# Shaping a nanobody against FlgN

The target is the flagellar biosynthesis protein FlgN from Pontibacillus.

Target sequence: MSVQPILEVMKKHYALHESLLNLSRKKTEALKPDDIDTLQALLVEERKHIQGINGIENKRGQLVEEWFRIYSPQTSEKTISNMLSVLPEDSEKFELAGLFESFVTVLAQLKEQEQLNTELTKQSLQFVDLTLNMIQPQAKDMNYGNPKGQQAKSESNRSMFDSKA

Starting nanobody, numbered sequentially along the chain: QVQLQESGGGLVQAGGSLRLSCAAAGRTSSIFAIGWFRQAPGKEREFVGTMLRISGTTYYADSVKGRFIISRDNAKNTVYLQMNSLKPEDTAVYYCAAYGSSGTRGVLEKYWGQGTQVTVSS

The two are predicted to dock like this:
């Protein structure tokens, strides 16, 4: 066993997420000036990272589940945090605990960076809509091709969100 | 690069106390945890205790739990090992260790200080 294989997978898991965070920060800088060529290249690298992360997550999950099945079968939540609570205080726990704490921090930073990237992308799409409205304002505001006045199509397009009430 | 410098070792009688210091320099923001190991003559280096950088959570080997206390001073980038109720079996070279990123992508490293001798006489 047992902890050593999980530690090795966690090292790779951390490294991929740290690299993905770096890519996410580069995306932010490419979005500011709408640098489409750079953004396209970054998206290719991002997909490769996400594929690698999915494989690593599956492997980690299998190893963690097997570890609990053998060493702590009564534990229902099979998490790294619960593994740390039952591990003996030794060098392997020192490494795993330190790595896990840093990994959680990288995840929080990545979530924050991707939220910023989402907002910058929305602003760029709104600018495109504004430009189309300035060139063809009637096309945006008209009900194309419906002389029957499906206008009464009520709409409402607020309706999709309102009905979630 | 991370550089670690231990200090505070020496000779002390059984039942006494001693405080070790570990000053960290260099790329200290890349450190995940700082800890203490020790090596007695003819034995393998063994874990003593650690403190995690972000939370300050501590872990201790069973042989020292309740007697040794890890603390830190973030302004000085220094971690301390307060050793109380010392026994002759605690005689060893004590090493500070840091675990973290090496600066090379995907590579994690352990960094070691030079060690400080602690001798507990009966």
């Amino acid at each position: 066993m047992s902890v050593q294989p999980i530690l090795e997978v966690m090292k790779k898991h951390y490294a991929l997420h740290e690299s993905l965070l770096n890519l996410s920060r580069k995306k932010t800088e490419a979005l500011k000036p709408d640098d489409i060529d750079t953004l396209q290249a970054l998206l290719v690298e991002e997909r490769k990272h996400i594929q690698g992360i999915n494989g690593i997550e599956n492997k980690r999950g299998q190893l963690v589940e097997e570890w609990f099945r053998i060493y702590s079968p009564q534990t229902s939540e099979k998490t790294i945090s619960n593994m740390l609570s039952v591990l003996p205080e030794d060098s392997e726990k020192f490494e795993l605990a330190g790595l896990f704490e840093s990994f959680v921090t990288v995840l929080a930073q990545l979530k924050e960076q991707e939220q910023l990237n989402t907002e910058l992308t929305k602003q760029s799409l709104q600018f495109v809509d504004l430009t189309l409205n300035m060139i063809q304002p009637q096309a945006k505001d008209m009900n194309y091709g419906n002389p029957k006045g499906q206008q009464a199509k009520s709409e409402s397009n607020r309706s999709m969100f309102d009905s979630k009430a | 690069q991370v550089q670690l410098q231990e200090s505070g070792g020496g000779l002390v009688q059984a039942g006494g106390s001693l405080r070790l210091s570990c000053a960290a320099a260099g790329r200290t923001s890349s450190i995940f945890a700082i800890g203490w190991f020790r090596q007695a003559p003819g034995k393998e280096r063994e874990f003593v205790g650690t403190m995690l950088r972000i939370s300050g959570t501590t872990y201790y080997a069973d042989s020292v739990k309740g007697r040794f206390i890890i603390s830190r001073d973030n302004a000085k980038n220094t971690v301390y090992l307060q050793m109380n109720s010392l026994k002759p079996e605690d005689t060893a070279v004590y090493y500070c260790a840091a675990y973290g990123s090496s600066g090379t992508r995907g590579v994690l490293e352990k960094y070691w200080g030079q060690g400080t001798q602690v001798t507990v006489s009966s």

All structures and binding effects here are model predictions, and experiments might show something different.

## CDR1 and CDR2 along the target helix

Round 1 makes the mutation I54L in the starting design, our first template, and is predicted to diminish binding. The binder's Ile54, in CDR2, lies against target Glu101 and Thr105, and its backbone hydrogen bonds to Glu101. Leucine keeps all of this, so the contacts do not explain the difference. The template keeps Ile54.

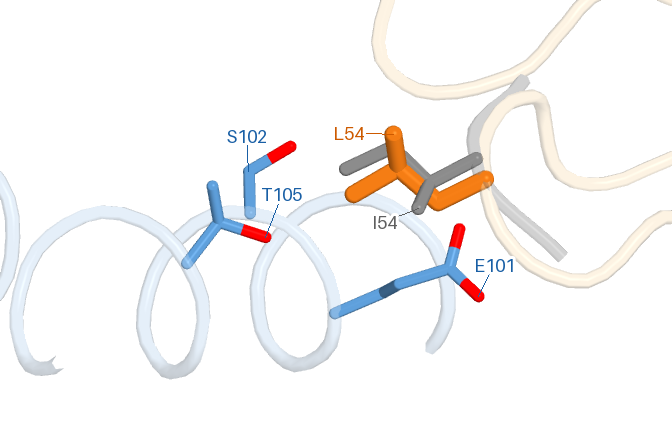
The I54L mutation, with the old side chain in gray, the new one in orange, and target Glu101, Ser102 and Thr105 in blue. These views use one predicted model apiece and draw its polar contacts as dashes; a bond that most other predictions lack is treated as absent in the text.

Round 2 combines G35Y in CDR1 with S55H in CDR2, a pair computed to be strongly unfavorable. In the template, Gly35 only grazes target Phe94, while Ser55 hydrogen bonds to target Glu101 through both backbone and side chain. The mutant cannot be placed reliably on the target, so there are no new contacts to inspect. Rings in place of small residues may cause crowding, but neither mutation can be singled out. Both are dropped.

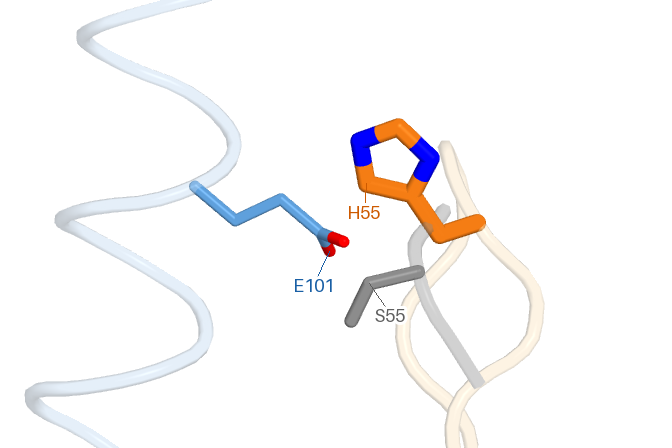
The S55H mutation beside target Glu101.

Round 3 introduces L52P in CDR2 and is predicted to boost binding. The binder's Leu52 touches target Ala97 and Glu101, whereas proline retains only Glu101. Other contacts shift too: binder Phe32 trades target Leu99 for Glu101 and Thr105, and binder Phe47 reaches target Lys93, while binder Ile54 and Tyr59 lose target Thr105 and Glu89, respectively. Proline restricts the backbone, so it may hold the loop in a shape that suits this helix. Pro52 joins the template.

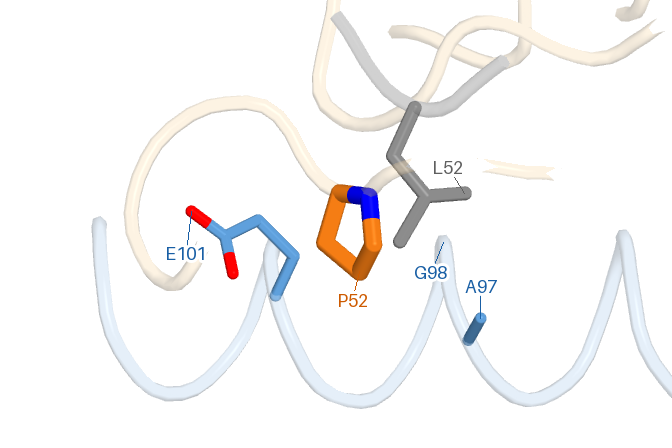
The L52P mutation with target Ala97, Gly98 and Glu101.

Round 4 changes neighboring CDR1 residues with F32T and A33N, and the result is computed to be favorable. The binder's Phe32 spreads across target Tyr14, Gly98, Glu101, Ser102 and Thr105. Threonine covers less surface, but stays against Glu101 and Ser102 and hydrogen bonds to Ser102 and the Gly98 backbone. Next door, binder Ala33 hardly reaches target Phe94 and Gly98, while asparagine meets both and hydrogen bonds to the Phe94 backbone. Among other shifts, the backbone of binder Arg53 gains a hydrogen bond to target Glu101.

Glycine leaves a helix backbone accessible, which may be why compact polar side chains suit the patch around target Gly98. The credit belongs to the pair, and both enter the template.

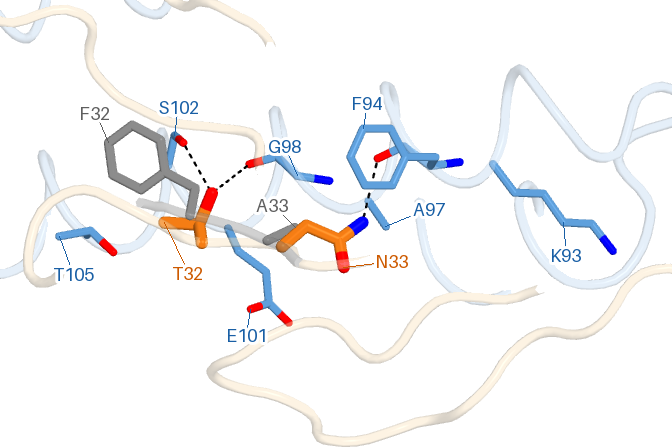
The F32T and A33N mutations along the target helix, including Phe94, Gly98, Glu101 and Ser102.

Round 5 tries S55A, which is predicted to diminish binding sharply. Alanine preserves the backbone hydrogen bond to target Glu101 but lacks the hydroxyl through which binder Ser55 also engages it. A hydroxyl is a good partner for a carboxylate, and its removal is a plausible cost in this template. Ser55 stays.

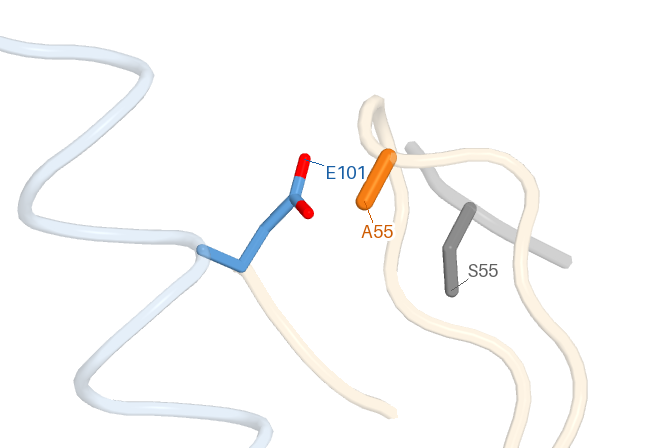
The S55A mutation next to target Glu101.

## CDR3 and CDR1 across the helical face

Round 6 pairs G106S with L108I in CDR3 and is computed to be highly unfavorable. The backbone of binder Gly106 hydrogen bonds to target Glu18; serine rests against Ala15 and Glu18 without that bond. Binder Leu108 contacts target Tyr14, Leu99 and Ser102, and isoleucine gives up Ser102. Binder Arg105 also loses its close fit against target Asn22. The loop may need glycine's flexibility, leucine's shape or both, and the template keeps both.

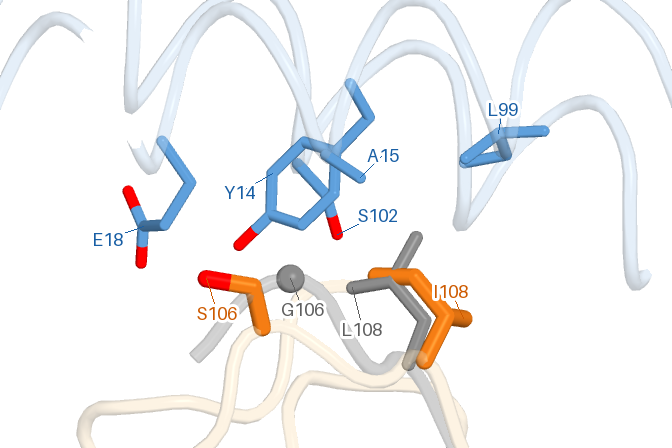
The G106S and L108I mutations with target Tyr14, Ala15, Glu18, Leu99 and Ser102.

In round 7, Y99R and L108A together are predicted to diminish binding greatly. The binder's Tyr99 lies across target Phe94, Glu95, Gly98 and Leu99, and binder Leu108 shares the Leu99 contact. No dependable arrangement emerges for the mutant complex. Replacing an aromatic ring with a charge while shortening a nearby leucine probably strips cover from a largely nonpolar patch. Neither mutation is kept.

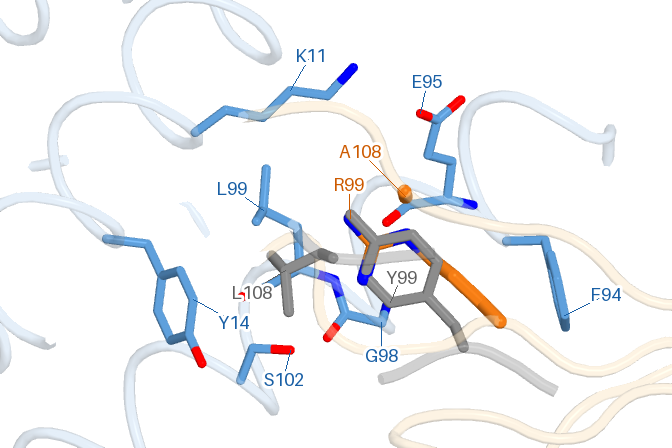
The Y99R and L108A mutations near target Tyr14, Phe94, Glu95, Gly98 and Leu99.

Round 8 brings together N33I in CDR1 and R105K in CDR3, with an effect computed to be strongly unfavorable. Binder Ile33 touches target Phe94, Ala97 and Gly98, but its hydrocarbon side chain cannot reproduce asparagine's bond to the Phe94 backbone. Binder Arg105 leans on and hydrogen bonds to target Asn22, whereas lysine only skims Asn22 and Glu18. The bond from binder Arg53 to target Glu101 also disappears. Lost polar contacts at either mutated site could be responsible, and the template is unchanged.

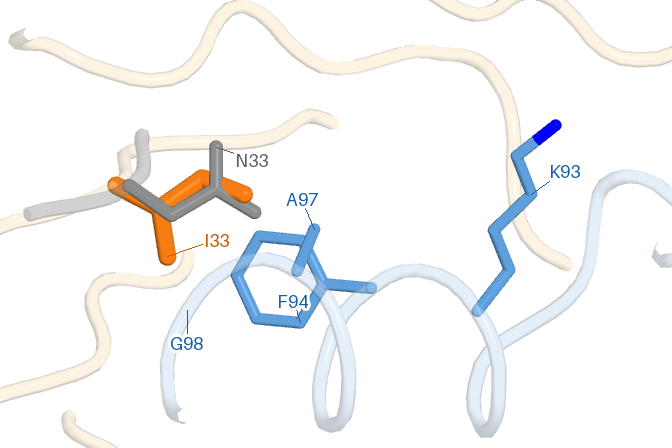
The N33I mutation with target Lys93, Phe94, Ala97 and Gly98.

Round 9 combines Y99R with V107T and is predicted to diminish binding substantially. The template's Val107 makes only glancing contact with target Tyr14, in contrast to the broad footprint of its Tyr99. The mutant again has no reliable placement. Since rounds 7 and 9 share Y99R, suspicion falls on that mutation, although neither round isolates it. Tyr99 and Val107 remain.

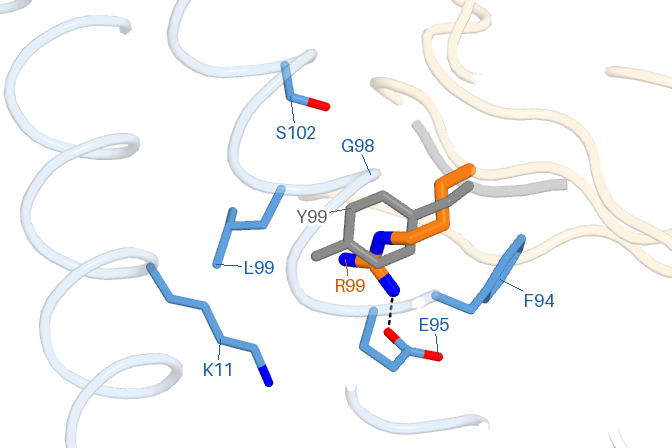
The Y99R mutation among target residues including Phe94, Glu95, Gly98 and Leu99.

Round 10 applies T32F and N33V in CDR1, a combination computed to be unfavorable. Binder Phe32 regains its wide reach, out to target Tyr14 and Thr105, and binder Val33 sits against target Phe94, Ala97 and Gly98. However, the hydrogen bonds to target Ser102 and the backbones of Gly98 and Phe94 are gone. Like round 4, this suggests that well-placed polar groups are worth more here than extra nonpolar coverage. The template retains Thr32 and Asn33.

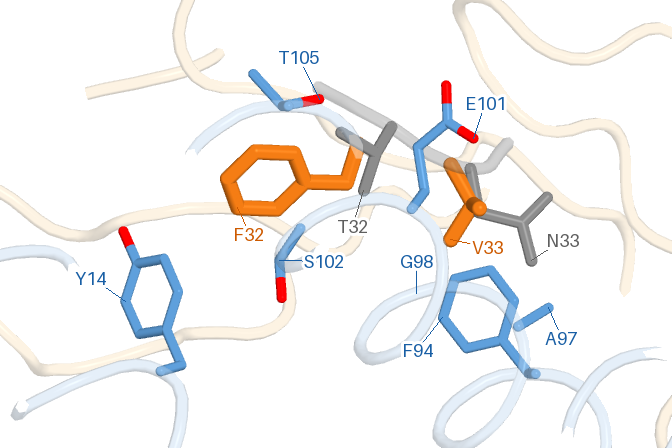
The T32F and N33V mutations with target residues including Tyr14, Phe94, Gly98 and Ser102.

## Around target Glu89, Phe94 and Glu101

Round 11 makes I34M in CDR1 and Y59R in CDR2, and the pair is predicted to boost binding. Binder residue 34 scarcely meets target Phe94 as either isoleucine or methionine. At binder position 59, tyrosine rests against target Lys93, while arginine reaches Glu89 in a target loop and forms a salt bridge.

That attraction may outweigh the repulsion from having arginine near the positively charged Lys93. It is the more visible explanation, but an effect of methionine within the nanobody cannot be excluded. Met34 and Arg59 both pass into the template.

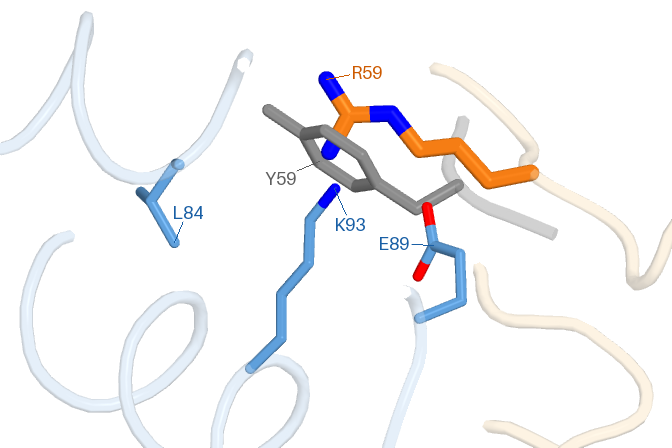
The Y59R mutation with target Leu84, Glu89 and Lys93.

Round 12 tests G35Y with S55T and is computed to be very unfavorable. Binder Tyr35 makes fuller contact with target Phe94 than glycine does. Binder Thr55 touches and hydrogen bonds to target Glu101, which Ser55 in the current template engages only through its backbone, so a side-chain bond here is no guarantee of a better design. Meanwhile, binder Thr32 loses its bond to target Ser102, and binder Asn33 its bond to the Phe94 backbone. The bulky tyrosine may displace CDR1, though threonine could contribute. Both are discarded.

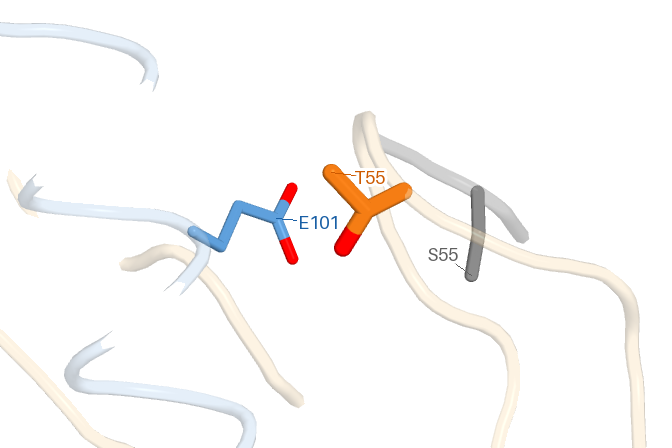
The S55T mutation beside target Glu101.

## The surface around target Tyr14 and Gly98

Round 13 puts G106I and L108T into CDR3, which is predicted to diminish binding. In this template, Gly106 only brushes the target and Leu108 contacts target Tyr14. Isoleucine settles against target Ala15 and Glu18, while threonine touches target Tyr14 and Leu99. These added contacts do not account for the outcome; as in round 6, the cost may lie in loop flexibility or side-chain shape. The template stands.

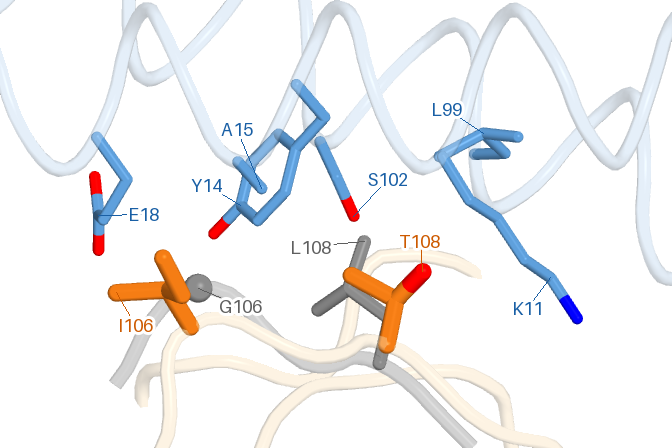
The G106I and L108T mutations near target Tyr14, Ala15, Glu18 and Leu99.

In round 14, I54A and Y99L are together computed to be unfavorable. Binder Ala54 keeps the backbone bond to target Glu101 but loses isoleucine's snug contact with it. Leucine at binder position 99 still meets target Gly98 and Leu99, yet no longer reaches Glu95. Hydrogen bonds from binder Thr32 to target Ser102 and from binder Ser55 to target Glu101 vanish as well. The smaller side chains may support their neighbors less well, and neither is adopted.

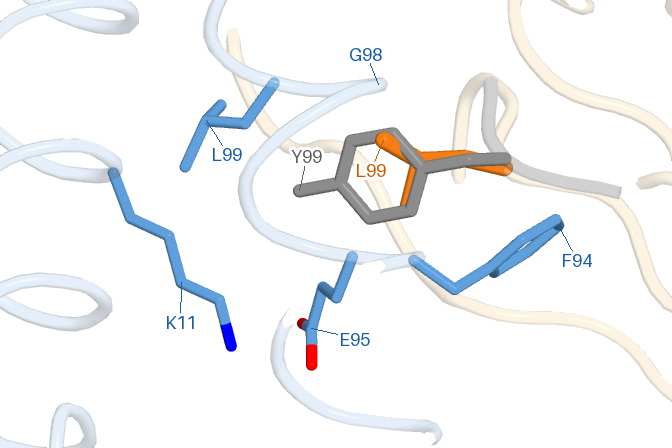
The Y99L mutation with target Lys11, Phe94, Glu95, Gly98 and Leu99.

Round 15 couples N33W in CDR1 with K110N in CDR3 and is predicted to diminish binding severely. The template's Asn33 bonds to the backbone of target Phe94. Its Lys110 lies along that same residue, hydrogen bonds to target Ser91 and forms a salt bridge with target Glu95. The mutant's position on the target is too uncertain to interpret. Tryptophan may be too large for the site, and asparagine cannot supply lysine's charge or reach. Neither carries forward.

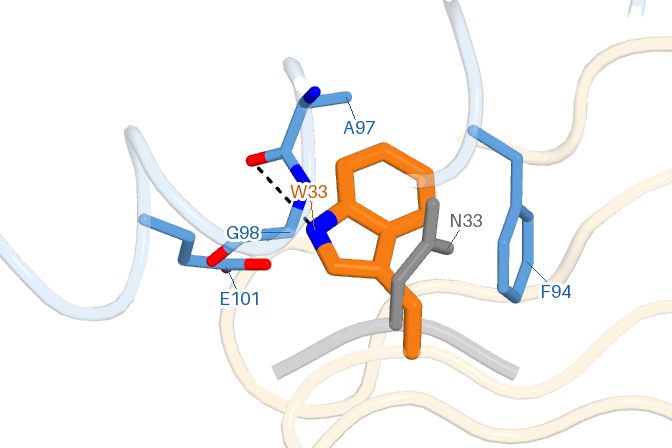
The N33W mutation with target Phe94, Ala97, Gly98 and Glu101.

Round 16 makes N33L alone, and it is computed to be unfavorable. Leucine is close to asparagine in size and touches target Phe94, Ala97 and Gly98, but cannot hydrogen bond to the Phe94 backbone. Binder Arg53 also loses its bond to target Glu101, although binder Gly106 gains one to target Glu18. This isolated mutation is the clearest sign that the amide of Asn33 matters, and the template keeps it.

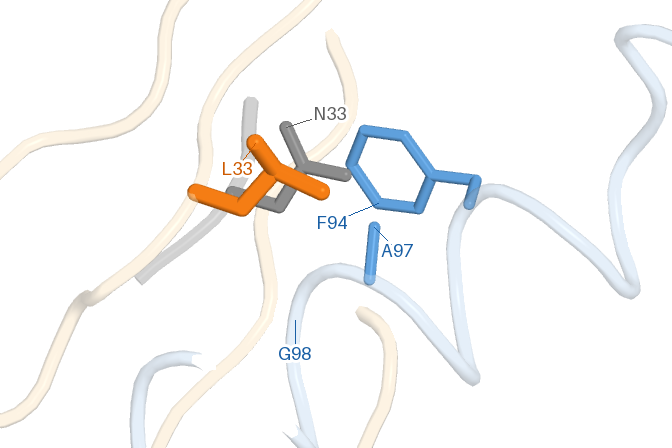
The N33L mutation facing target Phe94, Ala97 and Gly98.

Round 17 introduces L108W, which is predicted to diminish binding. Where binder Leu108 contacts target Tyr14, tryptophan also reaches target Lys11, Leu99 and Ser102. Elsewhere, hydrogen bonds are lost between binder Thr32 and target Ser102 and between binder Arg53 and target Glu101. The large ring may gain its coverage at the expense of the polar network, and Leu108 stays in the template.

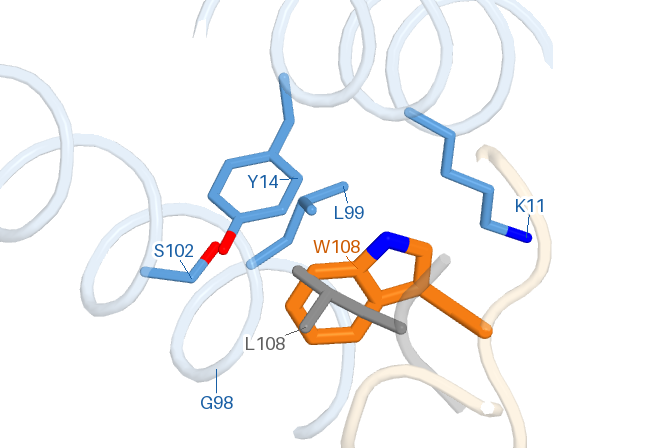
The L108W mutation with target Lys11, Tyr14, Gly98, Leu99 and Ser102.

## The interface as a whole

The best design is the template from round 11, carrying F32T, A33N, I34M, L52P and Y59R. It is computed to be far more favorable than the starting nanobody, and its interface is predicted with confidence.

Final sequence: QVQLQESGGGLVQAGGSLRLSCAAAGRTSSITNMGWFRQAPGKEREFVGTMPRISGTTRYADSVKGRFIISRDNAKNTVYLQMNSLKPEDTAVYYCAAYGSSGTRGVLEKYWGQGTQVTVSS

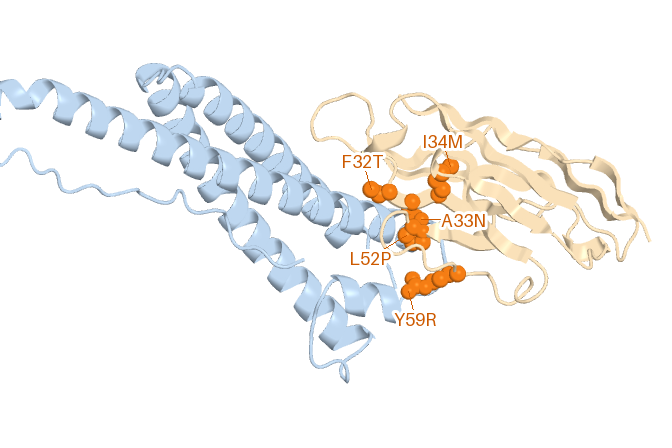
The final complex, with the target in pale blue, the binder in pale orange and the side chains that differ from the start as orange spheres.

The predictions favor a binder that follows the target helix from Ser91 to Ser102 and matches its changing chemistry. Near target Gly98, they prefer compact polar residues, with binder Thr32 and Asn33 bonding to the helix backbone and to target Ser102. Target Phe94 is surrounded by the binder's Phe37, Thr50, Ala97 and Lys110. Target Glu101 is held by the backbone of binder residues 53 to 55, in a loop that fares best with Pro52, Ile54 and Ser55.

Around this center, the favored design offers positive side chains to glutamates: binder Arg59, Arg105 and Lys110 pair with target Glu89, Glu18 and Glu95, respectively. In CDR3 it keeps an aromatic Tyr99, a flexible Gly106 and a medium-sized nonpolar Leu108, although much of the evidence for these charged and CDR3 positions comes from paired mutations.

The predictions disfavor nonpolar replacements for binder Asn33, alanine at 55 and tryptophan at 108, along with every tested combination containing Tyr35 or Arg99. Above all, they favor preserving the CDR1 and CDR2 hydrogen bonds over adding bulk that merely touches more of the target.